The starting design was an antibody Fv modelled against a helical surface of FliT, a flagellar protein from Halomonas.

Target sequence: MSSSDPRELSAADKQTLVLKRYEALRVLADEMLELARAETWNELIQQQARYVVEVERLSRMEQDLTFDAMGRERKATLLEAILESEREMRERLVARRDELGELIGSSQRKRDLSRAYRTGSGHNVVDAEHAFAVDPSRKSPGTP

Starting design: VH: QVQLQESGPGLVKPSETLSLTCTVSGFDLAFTIDHWVRQAPGKGLEWLGVIDDFGDAGYNTPFTSRLTISVDTSKNQFSLKLSSVTAADTAVYYCARDDPTNNTHWGQGTLVTVSS VL: EIVLTQSPDFQSVTPKEKVTITCRASQSIISIFHWYQQKPDQSPKLLIKHVSKLISGIPSRFSGSGSGTDFTLTINSLEAEDAATYYCQQLTLRSATFGQGTKLEIK

Computed backbone of the complex, before any changes:
């Protein structure tokens, strides 16, 4: 194969590569969910690091790509599956955090938390849930 | 199903460049990590380097000055070039591919002999 | 750089006995950790991924355990076909390391 004239991929060829990477991302998200379900947390952390890198690369690769109608539909299907896996994984991570809090002997903290856990206190009660490292929202510019 | 096949010359002269290609078939998933590993006769496995499907490579420290790994995703191939070889580079050379779920697929290996 | 040191280097074993192979890392493993089997004149074969997850088709007599710096491969009832060299491996996106290998022979 010669690379003397590195023609850019056609829009159709680039779309195909991006969708292939979305499919691989779905596979990775599903594996991470299985690790969370099996409570194999160290392996989950390893795969999460890989996941973050691949999301960032995919975002850069996709930056100027316009999908055709079939590509948009395929992407939407893949994103829906990815986000569903991330949602369940986040729920399980929050449950794990709470379980560890119980096991570390936070009995006084539990009593204090029960008394202070009111939405009107002005306290940000969701901060621990946003420690979920698979949220790439900061990388997204908010618009395509 | 998934198959990896090493190809290249089995005999290379000292001071020349050893060049191998791994061709992968039956596999169509992105986010791969591709390895070159060798095994000198009677010795253990020696990791040489990796390359991902973006072309980002990592090399084992003793080889950083002599080793280049490349990938051609359009042909589903990745390659090794090891320059300035000596008899110490005589080994069976394996290619391998990790998929995103960390299943690893290995080639059969190819013996490369460095001899005058 | 992580160095993996296996024990023992070599062991001659009787069929049906339990075999334990250890792999010690020079620093705590936060990367992916695997076990491989290699029979003479064959490619390495992945036995166990992610420390303890048995690969499909591998007999249940094989198991893996460990964390941090100390990892173990166990063969609970050795069969004659288990004579091979065993390697531990750690893996990141940019590197891999193999242990030096443990050769098992049948008495």
């Amino acid at each position: 194969m010669s690379s003397s004239d590195p023609r850019e991929l056609s829009a159709a060829d680039k779309q195909t590569l991006v969708l292939k990477r979305y499919e691989a991302l779905r596979v990775l998200a599903d594996e991470m969910l299985e690790l969370a379900r099996a409570e194999t947390w160290n392996e989950l952390i390893q795969q999460q690091a890989r996941y973050v890198v691949e999301v960032e690369r995919l975002s850069r690769m996709e930056q100027d790509l316009t999908f055709d109608a079939m590509g948009r539909e395929r992407k939407a299907t893949l994103l829906e599956a990815i986000l569903e896996s991330e949602r369940e994984m986040r729920e399980r991570l929050v449950a794990r955090r709470d379980e560890l809090g119980e096991l570390i002997g936070s009995s006084q903290r539990k009593r204090d938390l029960s008394r202070a856990y009111r939405t009107g206190s002005g306290h940000n009660v969701v901060d621990a849930e946003h420690a979920f490292a698979v949220d790439p929202s900061r990388k997204s510019p908010g618009t395509p | 199903q998934v198959q990896l096949q090493e190809s290249g010359p089995g005999l290379v002269k000292p001071s020349e460049t050893l060049s191998l290609t791994c061709t992968v078939s039956g596999f169509d998933l992105a986010f791969t990590i591709d390895h070159w590993v060798r095994q000198a006769p009677g010795k253990g496995l020696e990791w040489l380097g990796v390359i991902d499907d973006f072309g980002d490579a990592g090399y084992n420290t003793p080889f950083t000055s002599r080793l280049t790994i490349s990938v051609d995703t359009s042909k589903n191939q990745f390659s090794l070039k090891l320059s300035s070889v000596t008899a110490a580079d005589t080994a069976v050379y394996y290619c391998a591919r990790d998929d995103p779920t960390n299943n690893t697929h290995w080639g059969q290996g190819t013996l490369v002999t460095v001899s005058s | 750089e992580i160095v993996l040191t296996q024990s023992p280097d070599f062991q001659s074993v009787t069929p049906k006995e339990k075999v334990t192979i250890t792999c010690r890392a020079s620093q705590s493993i936060i990367s992916i950790f695997h076990w491989y089997q290699q029979k003479p004149d064959q490619s390495p074969k992945l036995l166990i991924k992610h420390v303890s997850k048995l690969i499909s088709g591998i007999p249940s007599r094989f198991s893996g355990s460990g964390s941090g710096t100390d990892f173990t491969l166990t063969i609970n009832s050795l069969e004659a076909e288990d004579a091979a060299t065993y390697y531990c491996q750690q893996l990141t996106l940019r590197s891999a390391t193999f242990g030096q290998g443990t050769k098992l022979e049948i008495k």

All structures here were computed, and each binding outcome is a prediction from the modelled interface, not a measurement. Numbering is sequential along each chain. Antibody residues are marked VH or VL, and unmarked residues belong to the target.

In CDR-H1, VH F31 lay against target R21, A24, L25 and E54. CDR-H2 met two target arginines, with VH D53 forming a salt bridge to R21, VH D52 and VH D56 pairing with R57, and VH F54 resting against both. CDR-H3 hydrogen-bonded to Q47, while the VL loops touched E43, Q46 and R50. This design was the first baseline, the best design so far, on which mutations were made and judged.

Trial 1 combined VH D53P with VH N102H, and predicted binding was far weaker. In the baseline, the aspartate had paired with R21 and the asparagine had hydrogen-bonded to Q47. The variant could not be placed reliably, so its contacts were unknown. Proline removes the charge and restricts the backbone, which may have disturbed CDR-H2, but the histidine could also have contributed.

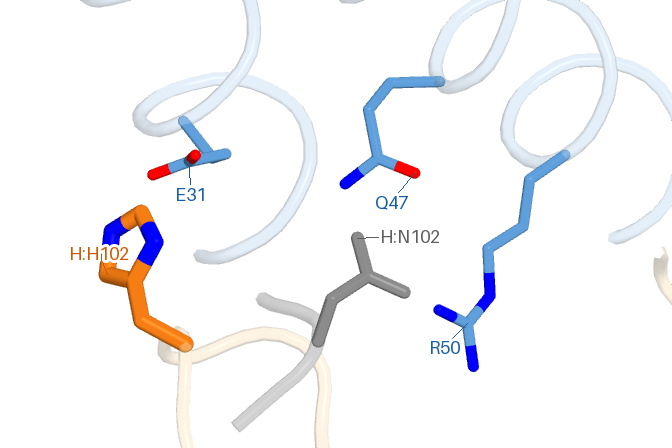
VH N102H laid onto the baseline pose near target E31, Q47 and R50, with the old side chain gray, the new one orange and target residues blue. These views use one predicted model apiece and draw its polar contacts as dashes; the text counts only contacts that most of the models share.

Trial 2 introduced VH I33Q and VL F33L, for a large predicted gain. Where isoleucine had only grazed R50, glutamine lay against it and formed a hydrogen bond, as suits an amide beside the donor groups of an arginine. VL position 33 had no stable target contact before or after, although nearby VL I30 gained packing against I45 and Q46. VH F54 also reached M61. Either the new polar contact or a resettling of CDR-L1 could explain the gain, and both mutations entered the baseline.

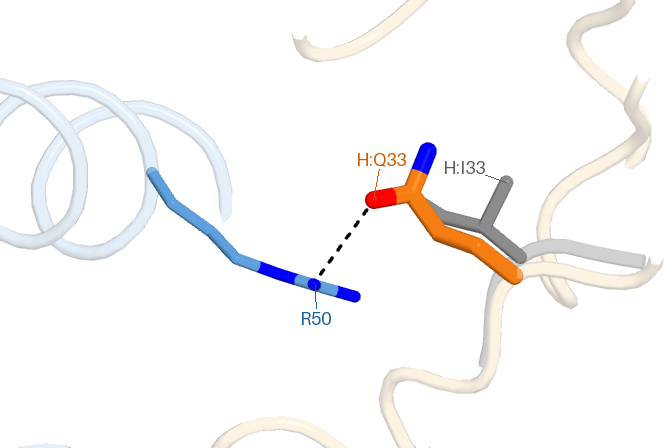
VH I33Q shown with target R50.

With VL S31R and VL L93D in trial 3, predicted affinity fell sharply. The arginine made fuller contact with Q46 than serine had, but the aspartate gave up the leucine's packing against R50, and VH Q33 lost its hold on R50 too. An acid might seem a natural partner for arginine, yet no salt bridge appeared. The leucine's nonpolar surface may have been more useful there, and the pair was discarded.

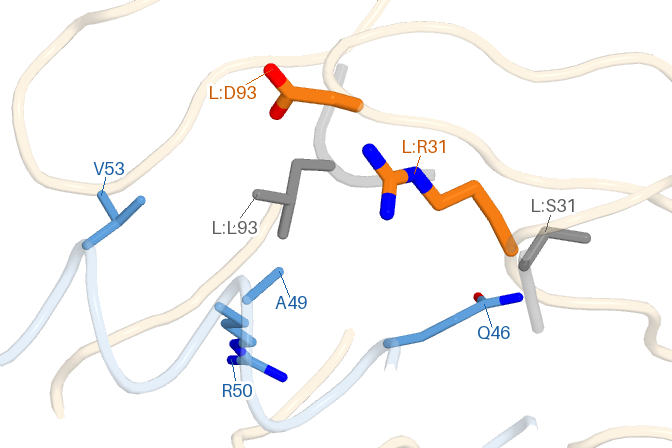
VL S31R and VL L93D with target Q46, A49, R50 and V53.

Trial 4 tested VH D99G alone, and predicted binding improved. The aspartate had scarcely reached R50, whereas glycine hydrogen-bonded to it through the backbone. VH N102 also bonded to R50, while VH Q33 lost its contacts there, and both VH F31 and VH P100 gained packing against L28. Lacking a side chain, glycine probably let CDR-H3 adopt a closer-fitting shape. The mutation was carried forward.

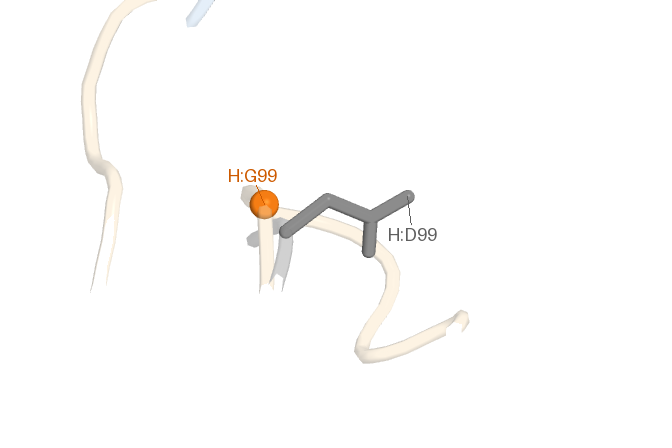
VH D99G, with no target residue near enough to be drawn.

In trial 5, VH G99Q at the same position reduced predicted binding. The backbone bond to R50 gave way to a marginal contact, VH P100 lost its bond to Q47, and CDR-H1 lost packing against V27 and L28. New contacts, including a salt bridge from VH D98 to R50, did not compensate. Since both aspartate and glutamine fared worse than glycine, size or backbone freedom seemed to matter more than charge. Glycine stayed.

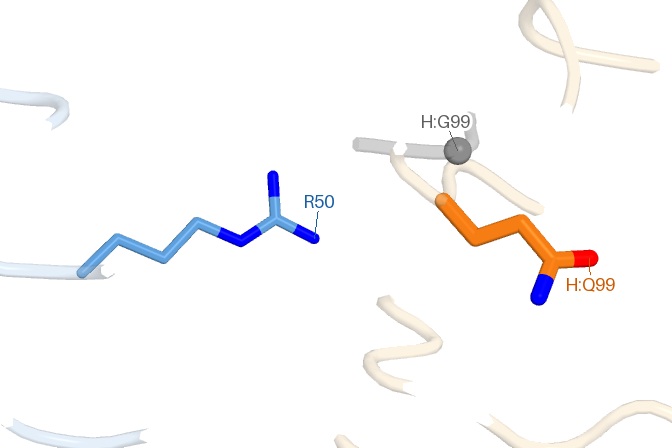
VH G99Q shown with target R50.

Trial 6 installed two tyrosines, VH F54Y and VL V51Y, and gave a large predicted loss. VH Y54 kept contact with R21 and R57 and added a hydrogen bond to R21, but no longer touched M61. VL Y51 lay against E43, which valine had only brushed. Elsewhere, VH F31 lost L28 and VH N102 lost its bond to R50. The added bulk may have shifted the Fv at the expense of these contacts, and neither tyrosine was kept.

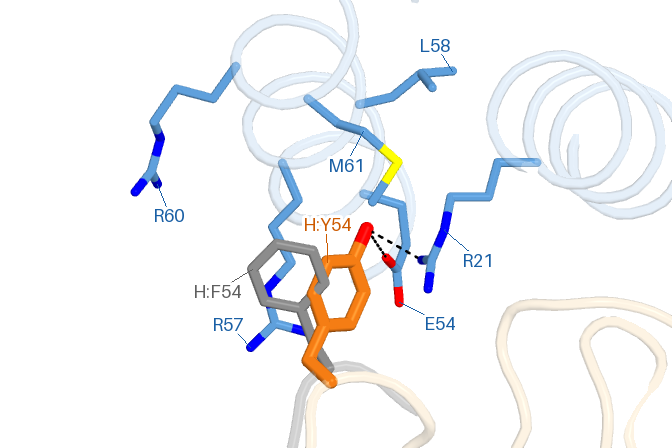
VH F54Y among target R21, E54, R57, L58, R60 and M61.

VH F31D and VL R94N followed in trial 7, where predicted affinity dropped steeply and the baseline stood. The phenylalanine had touched R21, A24, L25, L28 and E54, while VL R94 had sat near the like-charged R57. No dependable pose emerged for the variant. Placing a short acid beside nonpolar residues and E54 plausibly cost more than any relief of repulsion at R57 could repay.

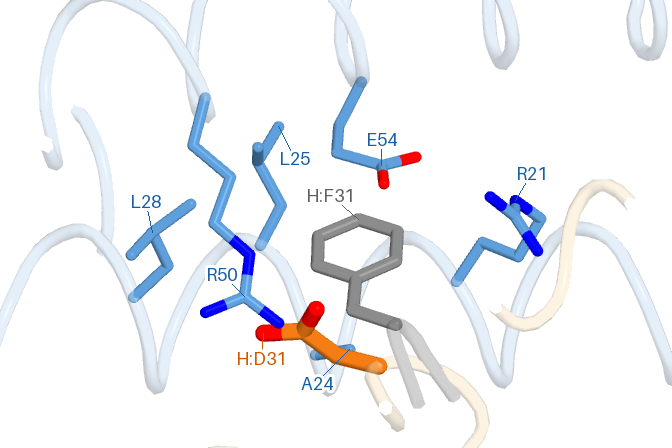
VH F31D laid onto the baseline pose, with target R21, A24, L25, L28, R50 and E54.

Trial 8 paired VH F54E with VH P100V, and predicted binding was much weaker. Glutamate formed a salt bridge with R21 and still touched R57, but lost M61. Valine reproduced the proline's packing against V27 and L28 and its backbone bond to Q47. However, VH F31 again lost L28, and VH N102 its bond to R50. The missing aromatic surface, a less rigid CDR-H3 or both may have been responsible. Neither mutation was retained.

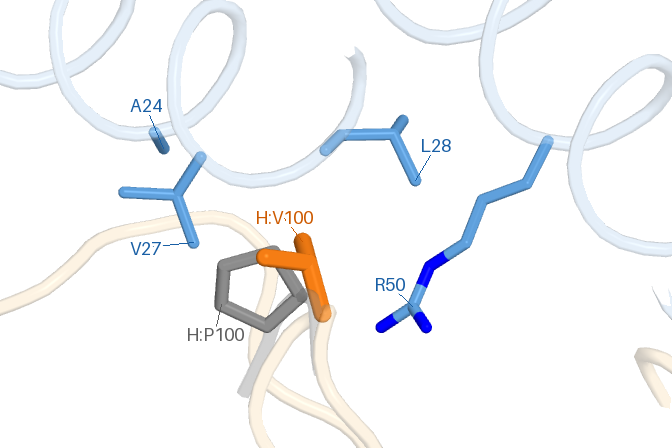
VH P100V with target A24, V27, L28 and R50.

Trial 9, VL A96S, left predicted binding essentially unchanged. Neither alanine nor serine made lasting contact with the target, consistent with a small substitution being tolerated there. VH L29 lost its packing against V27 at no evident cost. The baseline kept alanine.

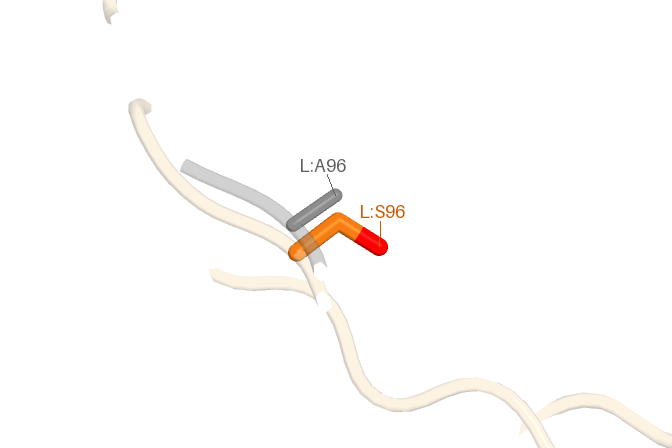
VL A96S, with no target residue within drawing range.

In trial 10, VH A30V and VH N102R produced a predicted loss. Valine touched K20 and R21 just as alanine had. The arginine lay against Q47 but gave up the asparagine's hydrogen bond to R50, which its side chain could not accept. VL gained contacts around N42 and Q46, while VL H50 lost E31. The missing bond was a plausible cause, though the valine's effect could not be separated, and both mutations were dropped.

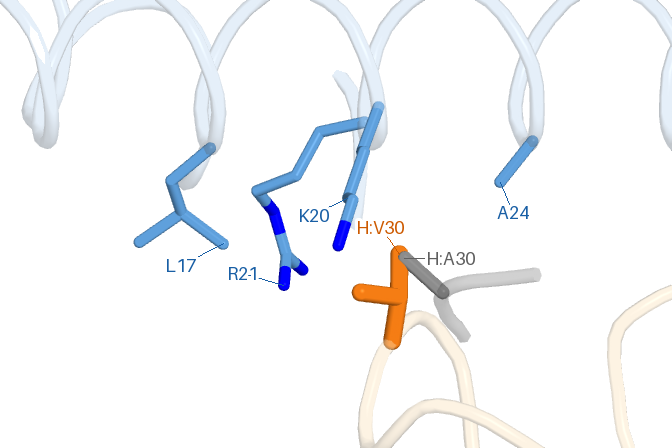
VH A30V with target L17, K20, R21 and A24.

Trial 11 made the mutations VH P100L and VL L93N, and predicted binding was greatly reduced. The proline had covered V27 and L28, and the VL leucine had rested against R50. With no trustworthy pose for the variant, the cause remained uncertain, although the pair removed both a backbone constraint and a nonpolar contact surface. The baseline was retained.

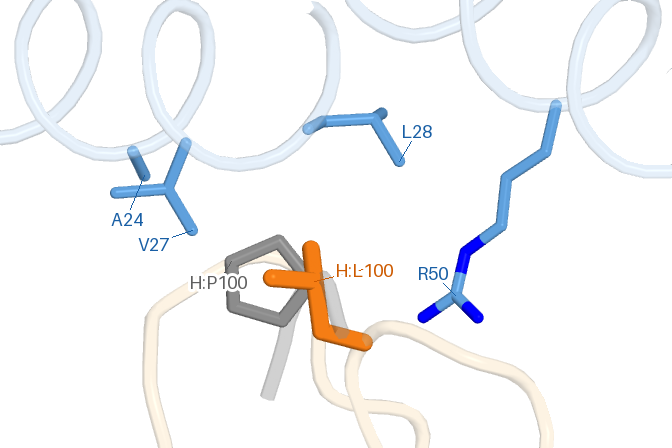
VH P100L with target A24, V27, L28 and R50.

When trial 12 combined VH P100Q with VL R94E, predicted affinity fell far below the baseline, and the pair was set aside. In principle, glutamate could have turned repulsion from R57 into attraction, but the model gave no reliable placement to show it. Glutamine may have been too polar and flexible to replace proline against V27 and L28.

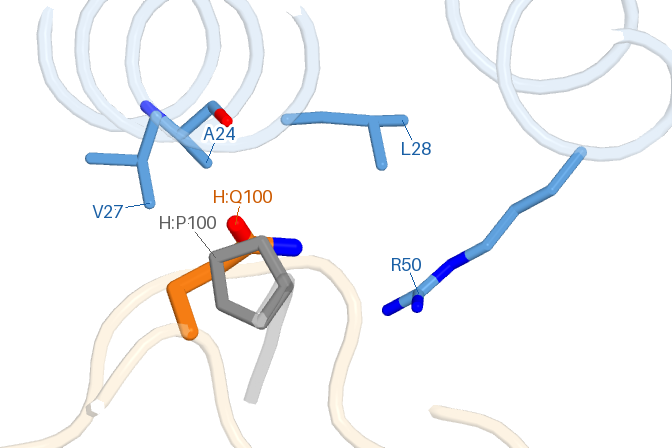
VH P100Q with target A24, V27, L28 and R50.

Trial 13 tested VH F31L, and predicted binding stayed about the same. Leucine lost L28 but preserved the packing against R21, A24, L25 and E54, along with the backbone bond to R50. A sizeable hydrophobic side chain therefore appeared sufficient, even without an aromatic ring. Phenylalanine remained in the baseline.

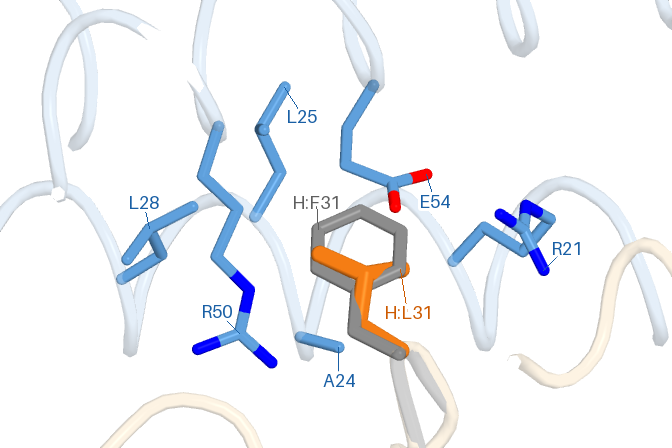
VH F31L among target R21, A24, L25, L28, R50 and E54.

VH D56L and VH N102R, in trial 14, weakened predicted binding and were not kept. Leucine surrendered the salt bridge to R57 and hardly touched that residue. The new arginine replaced a hydrogen bond to R50 with a nearby like charge, and VH T101 and VL H50 both lost contact with E31. Both trials containing VH N102R had thus fared worse, which suggested a poor match without isolating it.

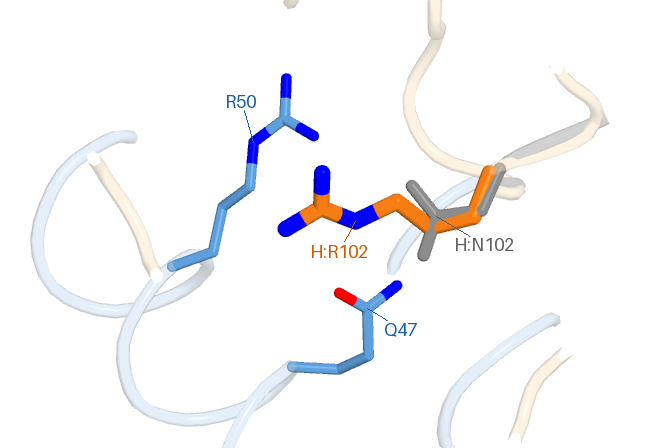
VH N102R with target Q47 and R50.

Trial 15 brought together VH D98S and VL V51T, and predicted affinity rose. Valine had only skimmed E43, whereas threonine hydrogen-bonded to it through both backbone and side chain. Threonine is close to valine in size but offers a hydroxyl to the carboxylate, a likely advantage. VH position 98 made no stable target contact in either form, yet removing its charge may have helped CDR-H3 indirectly. VH P100 also gained packing against A24, and VL I30 against N42. Both mutations joined the baseline.

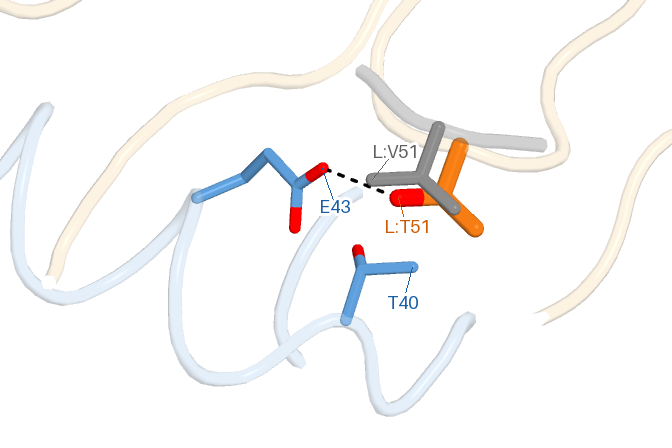
VL V51T with target T40 and E43.

Trial 16 applied VH L29M and VH P100D, with a large predicted loss. The leucine had touched E23, A24 and V27, but methionine kept only A24. Aspartate lost all of the proline's contacts, and the bonds from VH G99 and VH N102 to R50 disappeared as well. A charge facing the nonpolar patch probably displaced CDR-H3, though the methionine may have added to the loss. The pair was rejected.

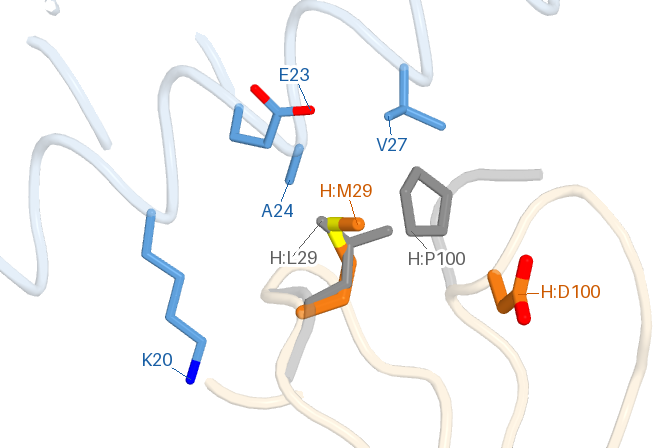
VH P100D and VH L29M, with the old binder laid onto the new pose, near target K20, E23, A24 and V27.

The best design overall was that of trial 15, carrying VH I33Q, VH D98S, VH D99G, VL F33L and VL V51T. Its predicted binding was far stronger than that of the start, and its interface was modelled with confidence.

Final design: VH: QVQLQESGPGLVKPSETLSLTCTVSGFDLAFTQDHWVRQAPGKGLEWLGVIDDFGDAGYNTPFTSRLTISVDTSKNQFSLKLSSVTAADTAVYYCARSGPTNNTHWGQGTLVTVSS VL: EIVLTQSPDFQSVTPKEKVTITCRASQSIISILHWYQQKPDQSPKLLIKHTSKLISGIPSRFSGSGSGTDFTLTINSLEAEDAATYYCQQLTLRSATFGQGTKLEIK

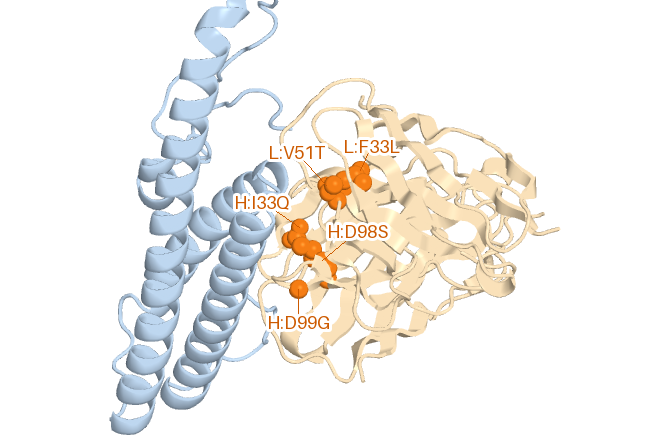
The whole final complex, with the target pale blue, the binder pale orange and side chains that differ from the start as orange spheres.

Against this target, the predictions favored nonpolar cover for A24, L25, V27 and L28, supplied by phenylalanine or leucine at VH 31 and proline at VH 100. Around R50 they favored glycine at VH 99, the only mutation to give a predicted gain by itself, together with a neutral hydrogen-bonding amide at VH 102 and leucine at VL 93. Glutamine at VH 33 and leucine at VL 33 were favored as a pair. In the best model, CDR-H2 aspartates met R21 and R57 while VH F54 extended to M61. On the acidic side, the small hydroxyl-bearing VL T51, which arrived with VH S98, bonded to E43, and VL K49 and VL H50 engaged E31.

The predictions disfavored aspartate or glutamine at VH 99. On the less direct evidence of paired mutations, they also argued against replacing VH P100, VH F54 or VL L93, removing the acids at VH 53 or VH 56, putting an acid against the nonpolar patch, or using arginine at VH 102. A new salt bridge or hydrogen bond was not enough for a predicted gain when the surrounding packing and CDR-H3 hydrogen bonds were lost with it.